The target is an acyl-CoA thioesterase from Pseudomonas, or possibly one domain of it: MPDVGGPHIYPVLVLDHNAPPCAHNFEFRPAGGALPFSGAAIPELIVWARHVDAEGVDATVALIALADCVPPGVSACFDTPALFSTVSWAFDLPNPSTVGGWFLIRTFSLKAGNGYSFQSLDVWDESGAQVLTGRQTVAIFI

The starting binder is a nanobody, numbered sequentially along its chain: DVQLVESGGGLVQPGGSLRLSCAASESIASIYVMAWYRQGPGEQRELVAVILISGGLSYADSVKGRFTISRDNAKNMVYLLMSNLRPEDTAVYYCNRNNNGPWGQGTQVTVSS

Folding the sequences together gives this model.
Amino acid sequence: MPDVGGPHIYPVLVLDHNAPPCAHNFEFRPAGGALPFSGAAIPELIVWARHVDAEGVDATVALIALADCVPPGVSACFDTPALFSTVSWAFDLPNPSTVGGWFLIRTFSLKAGNGYSFQSLDVWDESGAQVLTGRQTVAIFI
Amino acid sequence: DVQLVESGGGLVQPGGSLRLSCAASESIASIYVMAWYRQGPGEQRELVAVILISGGLSYADSVKGRFTISRDNAKNMVYLLMSNLRPEDTAVYYCNRNNNGPWGQGTQVTVSS
């Protein structure tokens, strides 16, 4: 689990017209790595995330939806908005999760090129238990 | 890389105000995100305020309602207007695009009676 402060100390990630529609279902608070589209050298985002409203949603479905909406780590390295689409995603759920509360999510591009990023995506609950770990291939559209 | 120079810090009493400035060496008109960070004694550097090229704003909960970030793209400046300052706002303040650096020297803000 990344060594960051609690979610309440960080600003909410601002959503503009470039955000995917699903992003409005979640609150993200950047806690480490870099901000999306900030021209950073390291393709890493570390964000606290939660559902705005997940009443009646299965805990596993809620977790997967939350994790799928986090910007890819490579977004930190672009100077201007780009569009991204998940091509494939393989993940494991090593510990059970609950609906509600905050999750810490790390996206990190392991390799990028030819319009794709191969990235790790890892999720911890507030106790520090890892609830999701996986790999994604993400298509990049400029 | 754009060089960023912070200024405007100082010693101020609780309840006081300061306006921090961040001068950029090159145009910031096409820079999507600018932010202010701060680092208190013995603490990690933390994100305080964000402004997007679109004008979208966000603030850490501890400063919301008291601090205002703004940018003047024509002058290549980013500002942080701080009001109703408290002792816990004591820190070195930095402007940057992101948390990766490079970092300037920052500007010290000390809130003390």

All structures and binding effects described here come from computation rather than measurement.

Trial 1. How should the Ser58→Glu variant rank against the starting design, the first baseline, in binding the target?

Result: Far below it, by prediction. In the baseline, Ser58 of the binder's CDR2 forms a hydrogen bond with the backbone of Val12, in a target loop. With glutamate, the complex cannot be modelled reliably. A long, charged side chain may be unable to take over a short-range bond to the backbone. Ser58 stays.

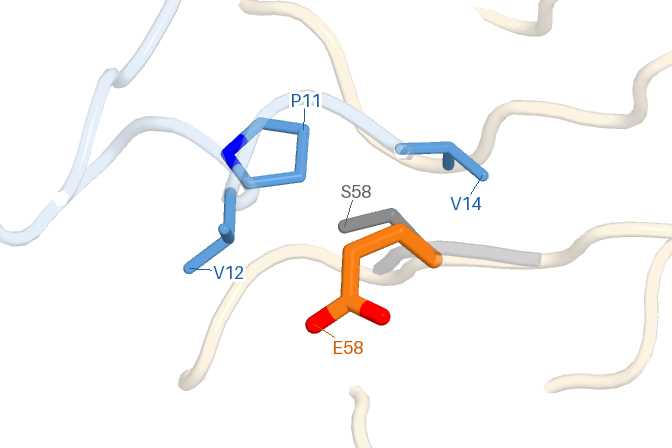
Ser58→Glu near the target's Pro11, Val12 and Val14, with the old side chain in gray, the new one in orange and target residues in blue. Throughout, dashed lines are the polar contacts of just the one model drawn; the text follows the consensus of the predictions, so the two can differ.

Trial 2. Is Ser58→Trp likely to strengthen binding?

Result: No, it is predicted to be roughly neutral. The hydrogen bond to the target's Val12 disappears, and the tryptophan rests against Ile9 in a target helix. The binder also sits differently on the target, so this tie does not show that a large ring fits where the serine was. Hydrophobic contact in the new arrangement may offset the lost bond. The baseline is unchanged.

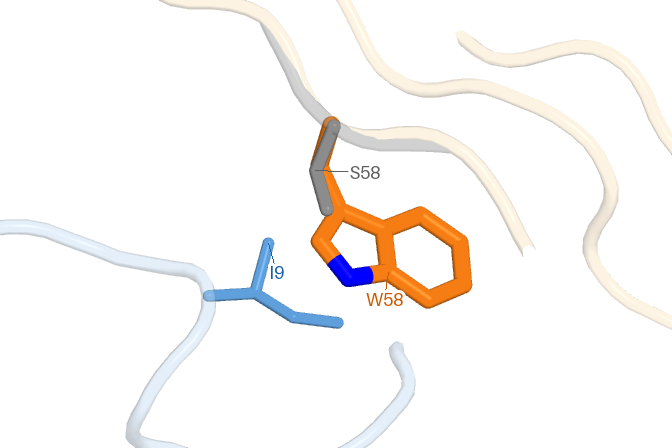
Ser58→Trp with the target's Ile9, the old binder overlaid on the new pose.

Trial 3. Is the variant with Tyr59→Met and Asn99→Arg a weaker or stronger partner for the target?

Result: Stronger, the prediction suggests. Binder position 59, in CDR2, only grazes the target's Pro11 with either side chain. In CDR3, Asn99 hardly reaches the target's Gly32 and Gly33, whereas arginine lies against both. Glycines leave their backbone exposed, giving a long side chain a surface to settle along. The binder's Asn100 meanwhile loses contact with the target's Ala40.

The visible gain is at position 99, but the mutations arrive together and neither can be credited alone. Both enter the baseline.

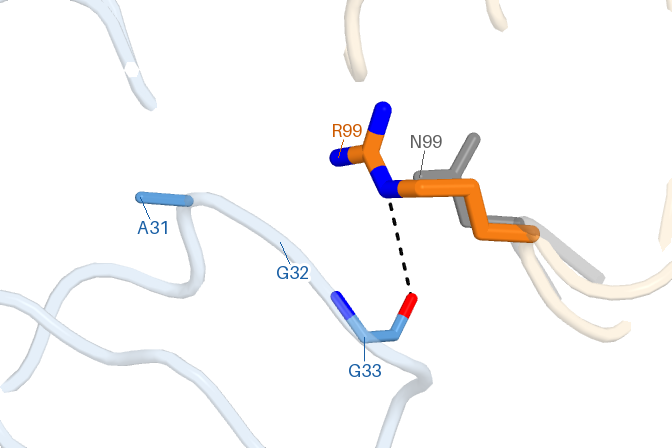
Asn99→Arg beside the target's Ala31, Gly32 and Gly33.

Trial 4. Where should Tyr32→Asn place the binder relative to the new baseline?

Result: Below it in predicted binding. Tyr32, in the binder's CDR1, hydrogen-bonds to the target's Asp16 and leans against Phe37 and Pro81, linking separate target loops. Asparagine finds a hydrogen bond to the Phe37 backbone but gives up those interactions, and the binder's Leu52 also loses touch with Asp16. A small amide apparently cannot replace a ring that covers nonpolar surface while holding a hydroxyl out to an acid. Tyr32 is kept.

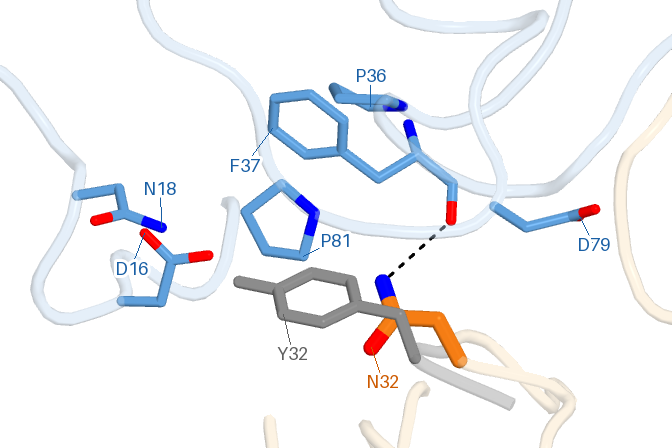
Tyr32→Asn among the target's Asp16, Asn18, Pro36, Phe37, Asp79 and Pro81.

Trial 5. Are Tyr32→Val and Ser54→Tyr together likely to improve binding?

Result: No, they are predicted to weaken it greatly. No dependable binding arrangement emerges. Valine lacks both the hydroxyl that bonds to the target's Asp16 and the ring that meets Phe37 and Pro81. Ser54, in the binder's CDR2, only brushes Asp16, and a tyrosine there adds considerable bulk. Losing Tyr32 is a plausible cause given trial 4, but the share of each mutation is unknown. Neither is adopted.

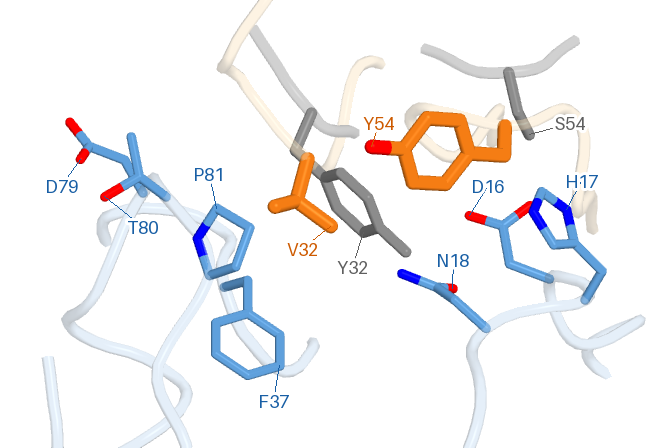
Tyr32→Val and Ser54→Tyr with the target's Asp16, His17, Asn18, Phe37, Asp79, Thr80 and Pro81.

Trial 6. Do Ala35→Arg and Asn98→His make the binder a weaker or stronger partner?

Result: Much weaker, according to the model, which finds no convincing placement for the variant. In the baseline, the binder's Ala35 in CDR1 is just within reach of the target's Leu35. Asn98 in CDR3 hydrogen-bonds to the backbone of the target's Ser38 and touches Ala40. Arginine would bring bulk and charge near a hydrophobic leucine, while histidine would put a ring in place of a compact amide. Either could disrupt the fit, and both are discarded.

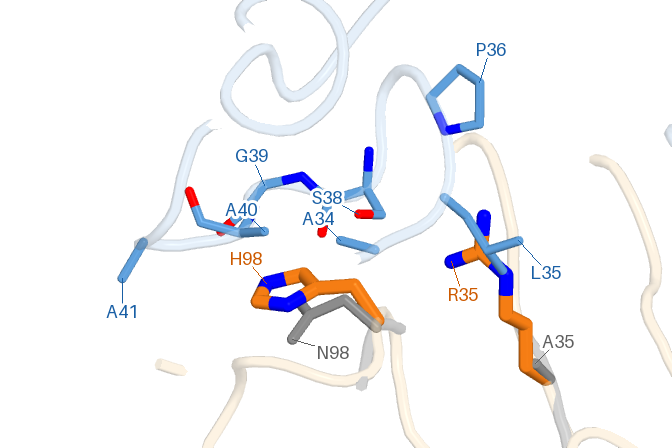
Asn98→His and Ala35→Arg overlaid on the earlier design's pose, with the target's Ala34, Leu35, Pro36, Ser38, Gly39, Ala40 and Ala41.

Trial 7. How should the variant carrying Tyr32→Pro and Ser58→Ala rank against the baseline?

Result: Far below it in computed binding, with no trustworthy model of the complex. The pair removes the hydroxyls that bond to the target's Asp16 and to the Val12 backbone, along with the ring that lies against Phe37 and Pro81. Proline may also distort CDR1. The trial cannot separate these effects, so it does not reveal whether Ser58→Ala alone would be tolerated. The baseline stands.

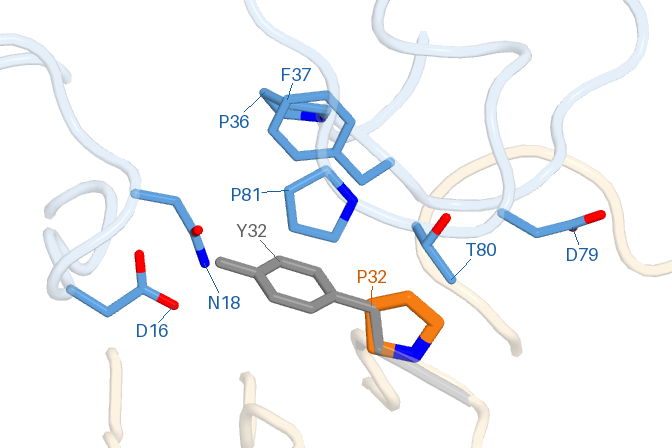
Tyr32→Pro overlaid on the earlier design's pose, with the target's Asp16, Asn18, Pro36, Phe37, Asp79, Thr80 and Pro81.

Trial 8. Is Arg97→Tyr likely to strengthen binding?

Result: No, a large loss is predicted. Arg97, in the binder's CDR3, forms a salt bridge with the target's Asp79 and a hydrogen bond with the Ser38 backbone, tying into two loops at once. The tyrosine variant has no reliable bound structure. Tyrosine can donate a hydrogen bond, but it is neutral and stiffer, and probably cannot serve both partners. Arg97 remains.

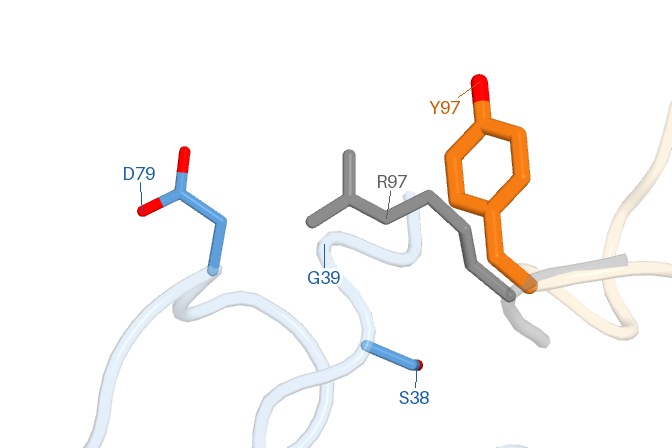
Arg97→Tyr near the target's Ser38, Gly39 and Asp79.

Trial 9. Is the Val50→Met variant a weaker or stronger partner for the target?

Result: Stronger, as modelled. In the baseline, Val50 of the binder's CDR2 makes only glancing contact with the target's Leu35. Methionine reaches Leu13, Val14 and Leu35, a hydrophobic patch formed by target loops. Nearby, the binder's Val33 gains contact with Leu35, and its framework residue Leu47 with the target's Pro30. The longer, flexible nonpolar chain seems to fill space that valine leaves open. Met50 joins the baseline.

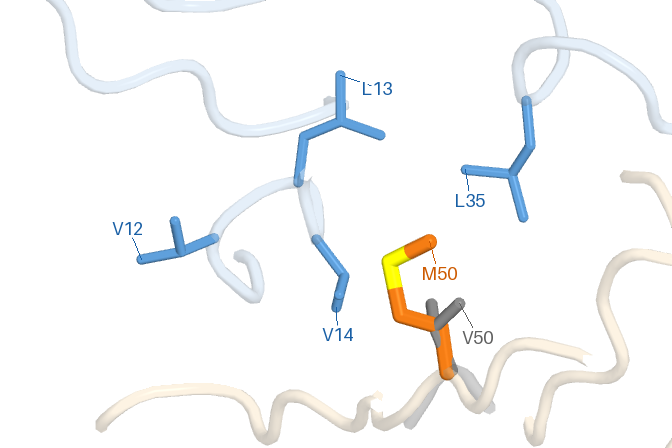
Val50→Met with the target's Val12, Leu13, Val14 and Leu35.

Trial 10. Where should the Arg99→Glu variant stand against this baseline?

Result: Below it, the prediction indicates. The binder's Arg99 lies along the target's Gly32 and Gly33, while glutamate scarcely meets them. Met50 picks up contacts with the target's Pro11 and Pro30, evidently without making up the difference. Glutamate is shorter than arginine and cannot donate hydrogen bonds to backbone carbonyls, so it may be a poor match for this exposed stretch. The asparagine originally here also falls short of the glycines, which points to reach as a factor. Arg99 is retained.

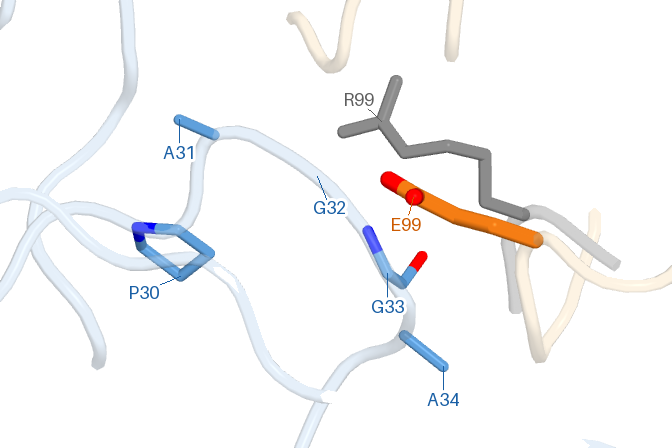
Arg99→Glu beside the target's Pro30, Ala31, Gly32, Gly33 and Ala34.

Trial 11. Is Arg97→Lys likely to help binding?

Result: No, it is expected to weaken it sharply. Although the positive charge is preserved, the model no longer settles on a credible complex. Arginine ends in a broad, flat guanidinium group with several hydrogen-bond donors, and it engages both the target's Asp79 and the Ser38 backbone. Lysine's shorter chain and single amino group probably cannot span them. Charge alone appears insufficient, and the mutation is dropped.

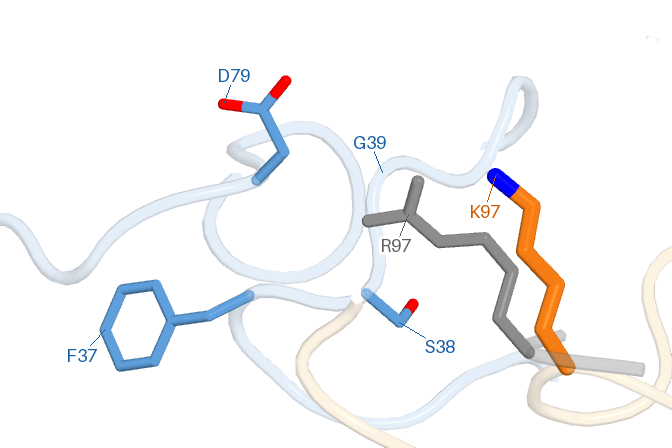
Arg97→Lys with the target's Phe37, Ser38, Gly39 and Asp79.

Trial 12. Does combining Tyr32→Phe with Arg97→Lys give a weaker or stronger partner?

Result: A far weaker one, by prediction, and its position on the target is uncertain. Phenylalanine keeps a ring that could meet the target's Phe37 and Pro81 but lacks the hydroxyl for Asp16. Lysine replaces the arginine that holds Asp79 and Ser38. Since Arg97→Lys alone already causes a large predicted loss, this trial shows only that phenylalanine does not rescue it, and leaves the value of the hydroxyl open. The baseline keeps Tyr32 and Arg97.

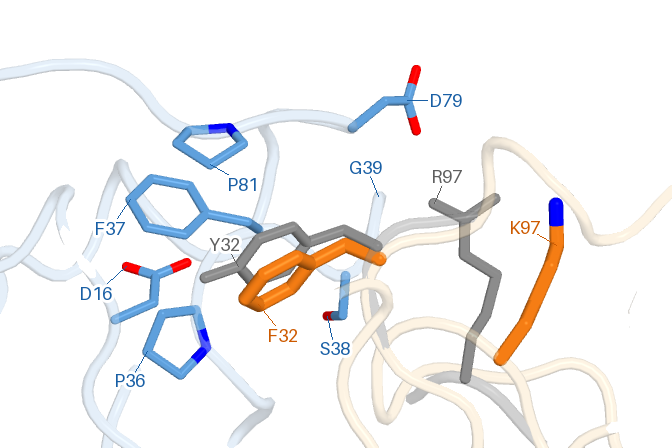
Tyr32→Phe and Arg97→Lys overlaid on the earlier design's pose, with the target's Asp16, Pro36, Phe37, Ser38, Gly39, Asp79 and Pro81.

Trial 13. How should the Asn100→Gln variant rank against the baseline in binding the target?

Result: Above it, as computed. In the baseline, Asn100 of the binder's CDR3 simply rests against the target's Ile42. Glutamine touches Ala34, Ala40 and Ile42 and hydrogen-bonds to the backbone of Ala41 and Ile42. One extra methylene apparently carries the amide far enough to pair with this loop.

The neighbouring binder residues adjust too: Arg99 gains a hydrogen bond to the backbone of the target's Ala31, while Asn98 loses its bond to Ser38. Gln100 is carried forward.

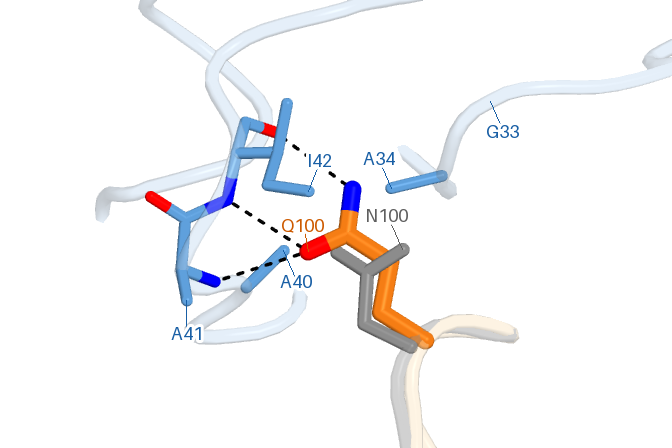
Asn100→Gln among the target's Gly33, Ala34, Ala40, Ala41 and Ile42.

Trial 14. Is Asn98→Arg likely to strengthen binding?

Result: No, it is predicted to weaken it greatly. The binder's Asn98 now sits against the target's Ser38 and Ala40. Arginine keeps those contacts, adds Gly39 and hydrogen-bonds to its backbone, while the binder's Gln100 loses contact with the target's Ala34. These changes do not explain so large a drop. One possibility is that a bulky, charged group is costly to accommodate against this uncharged stretch of loop. Asn98 stays.

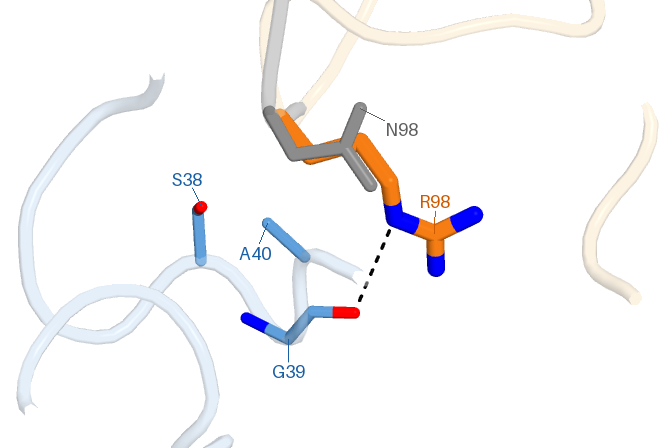
Asn98→Arg against the target's Ser38, Gly39 and Ala40.

Trial 15. Is the Asn98→Asp variant a weaker or stronger partner for the target?

Result: Much weaker, the model suggests. Aspartate keeps contact with the target's Ala40 but loses Ser38, and the binder's Gln100 loses its own contact with Ala40. Aspartate is nearly the same size as asparagine, so bulk is an unlikely cause. Together with the arginine result, this suggests that charge of either sign is poorly tolerated here, perhaps because it is partly shielded from water without a partner. The baseline is unchanged.

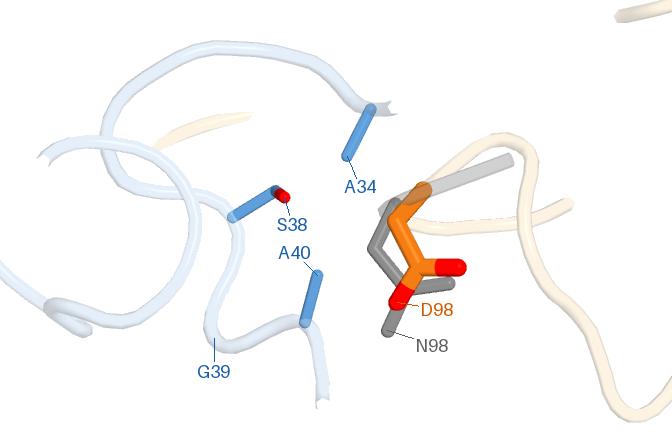
Asn98→Asp with the target's Ala34, Ser38, Gly39 and Ala40.

Trial 16. Where should the Arg97→Leu variant fall relative to the baseline?

Result: Far below it in predicted binding. Leucine can form neither the salt bridge to the target's Asp79 nor the side-chain hydrogen bond to the Ser38 backbone, and it finds no consistent contact of its own. The binder's Arg99 also loses its bond to the target's Ala31. As with tyrosine and lysine, the likely problem is the missing guanidinium, which may help position the rest of CDR3. Arg97 is kept.

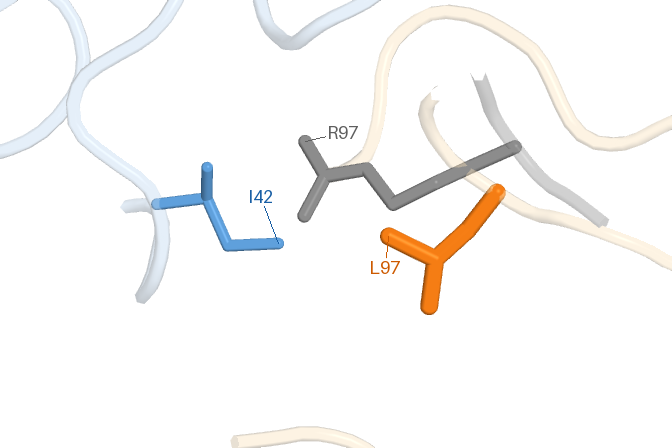
Arg97→Leu with the target's Ile42, the old binder overlaid on the new pose.

The best design overall is the baseline set in trial 13, carrying Val50→Met, Tyr59→Met, Asn99→Arg and Asn100→Gln. It is predicted to bind far better than the starting design, and its interface is modelled with confidence.

Its sequence is: DVQLVESGGGLVQPGGSLRLSCAASESIASIYVMAWYRQGPGEQRELVAMILISGGLSMADSVKGRFTISRDNAKNMVYLLMSNLRPEDTAVYYCNRNRQGPWGQGTQVTVSS

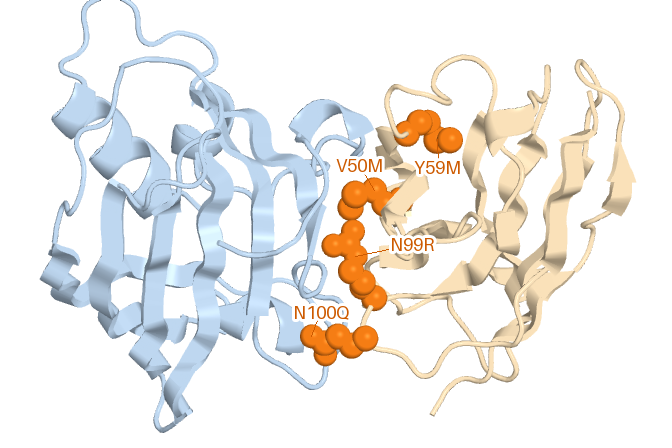
The whole final complex, with the target in pale blue, the binder in pale orange and the side chains that differ from the start as orange spheres.

For this target, the predictions favor a binder anchored by arginine at position 97, bridging the target's Asp79 and Ser38 backbone, and by tyrosine at 32, bonding to Asp16 while covering Phe37 and Pro81. They favor a long, flexible hydrophobic side chain at binder position 50, facing the target's Leu13 and Val14. Serine at 58 bonds to the target's Val12 backbone, and tryptophan matches it only with a different binding arrangement.

Along the target's exposed backbone, the preferred binder side chains have both reach and hydrogen-bonding groups: arginine at 99, which in the final model bonds to Pro30 and Ala31, and glutamine at 100, which bonds to Ala41 and Ile42. Beside them, position 98 does best with the compact, neutral asparagine. The binder's Val33, Leu47, Leu52 and Ala60 supply further nonpolar contact, and its Asp61 forms a salt bridge with the target's Arg29, though none of these is varied in the trials. Met59 has no demonstrated role of its own.

The predictions argue against replacing the binder's Arg97, even with lysine, shrinking Tyr32, placing either charge at 98, or putting glutamate at 58 or 99.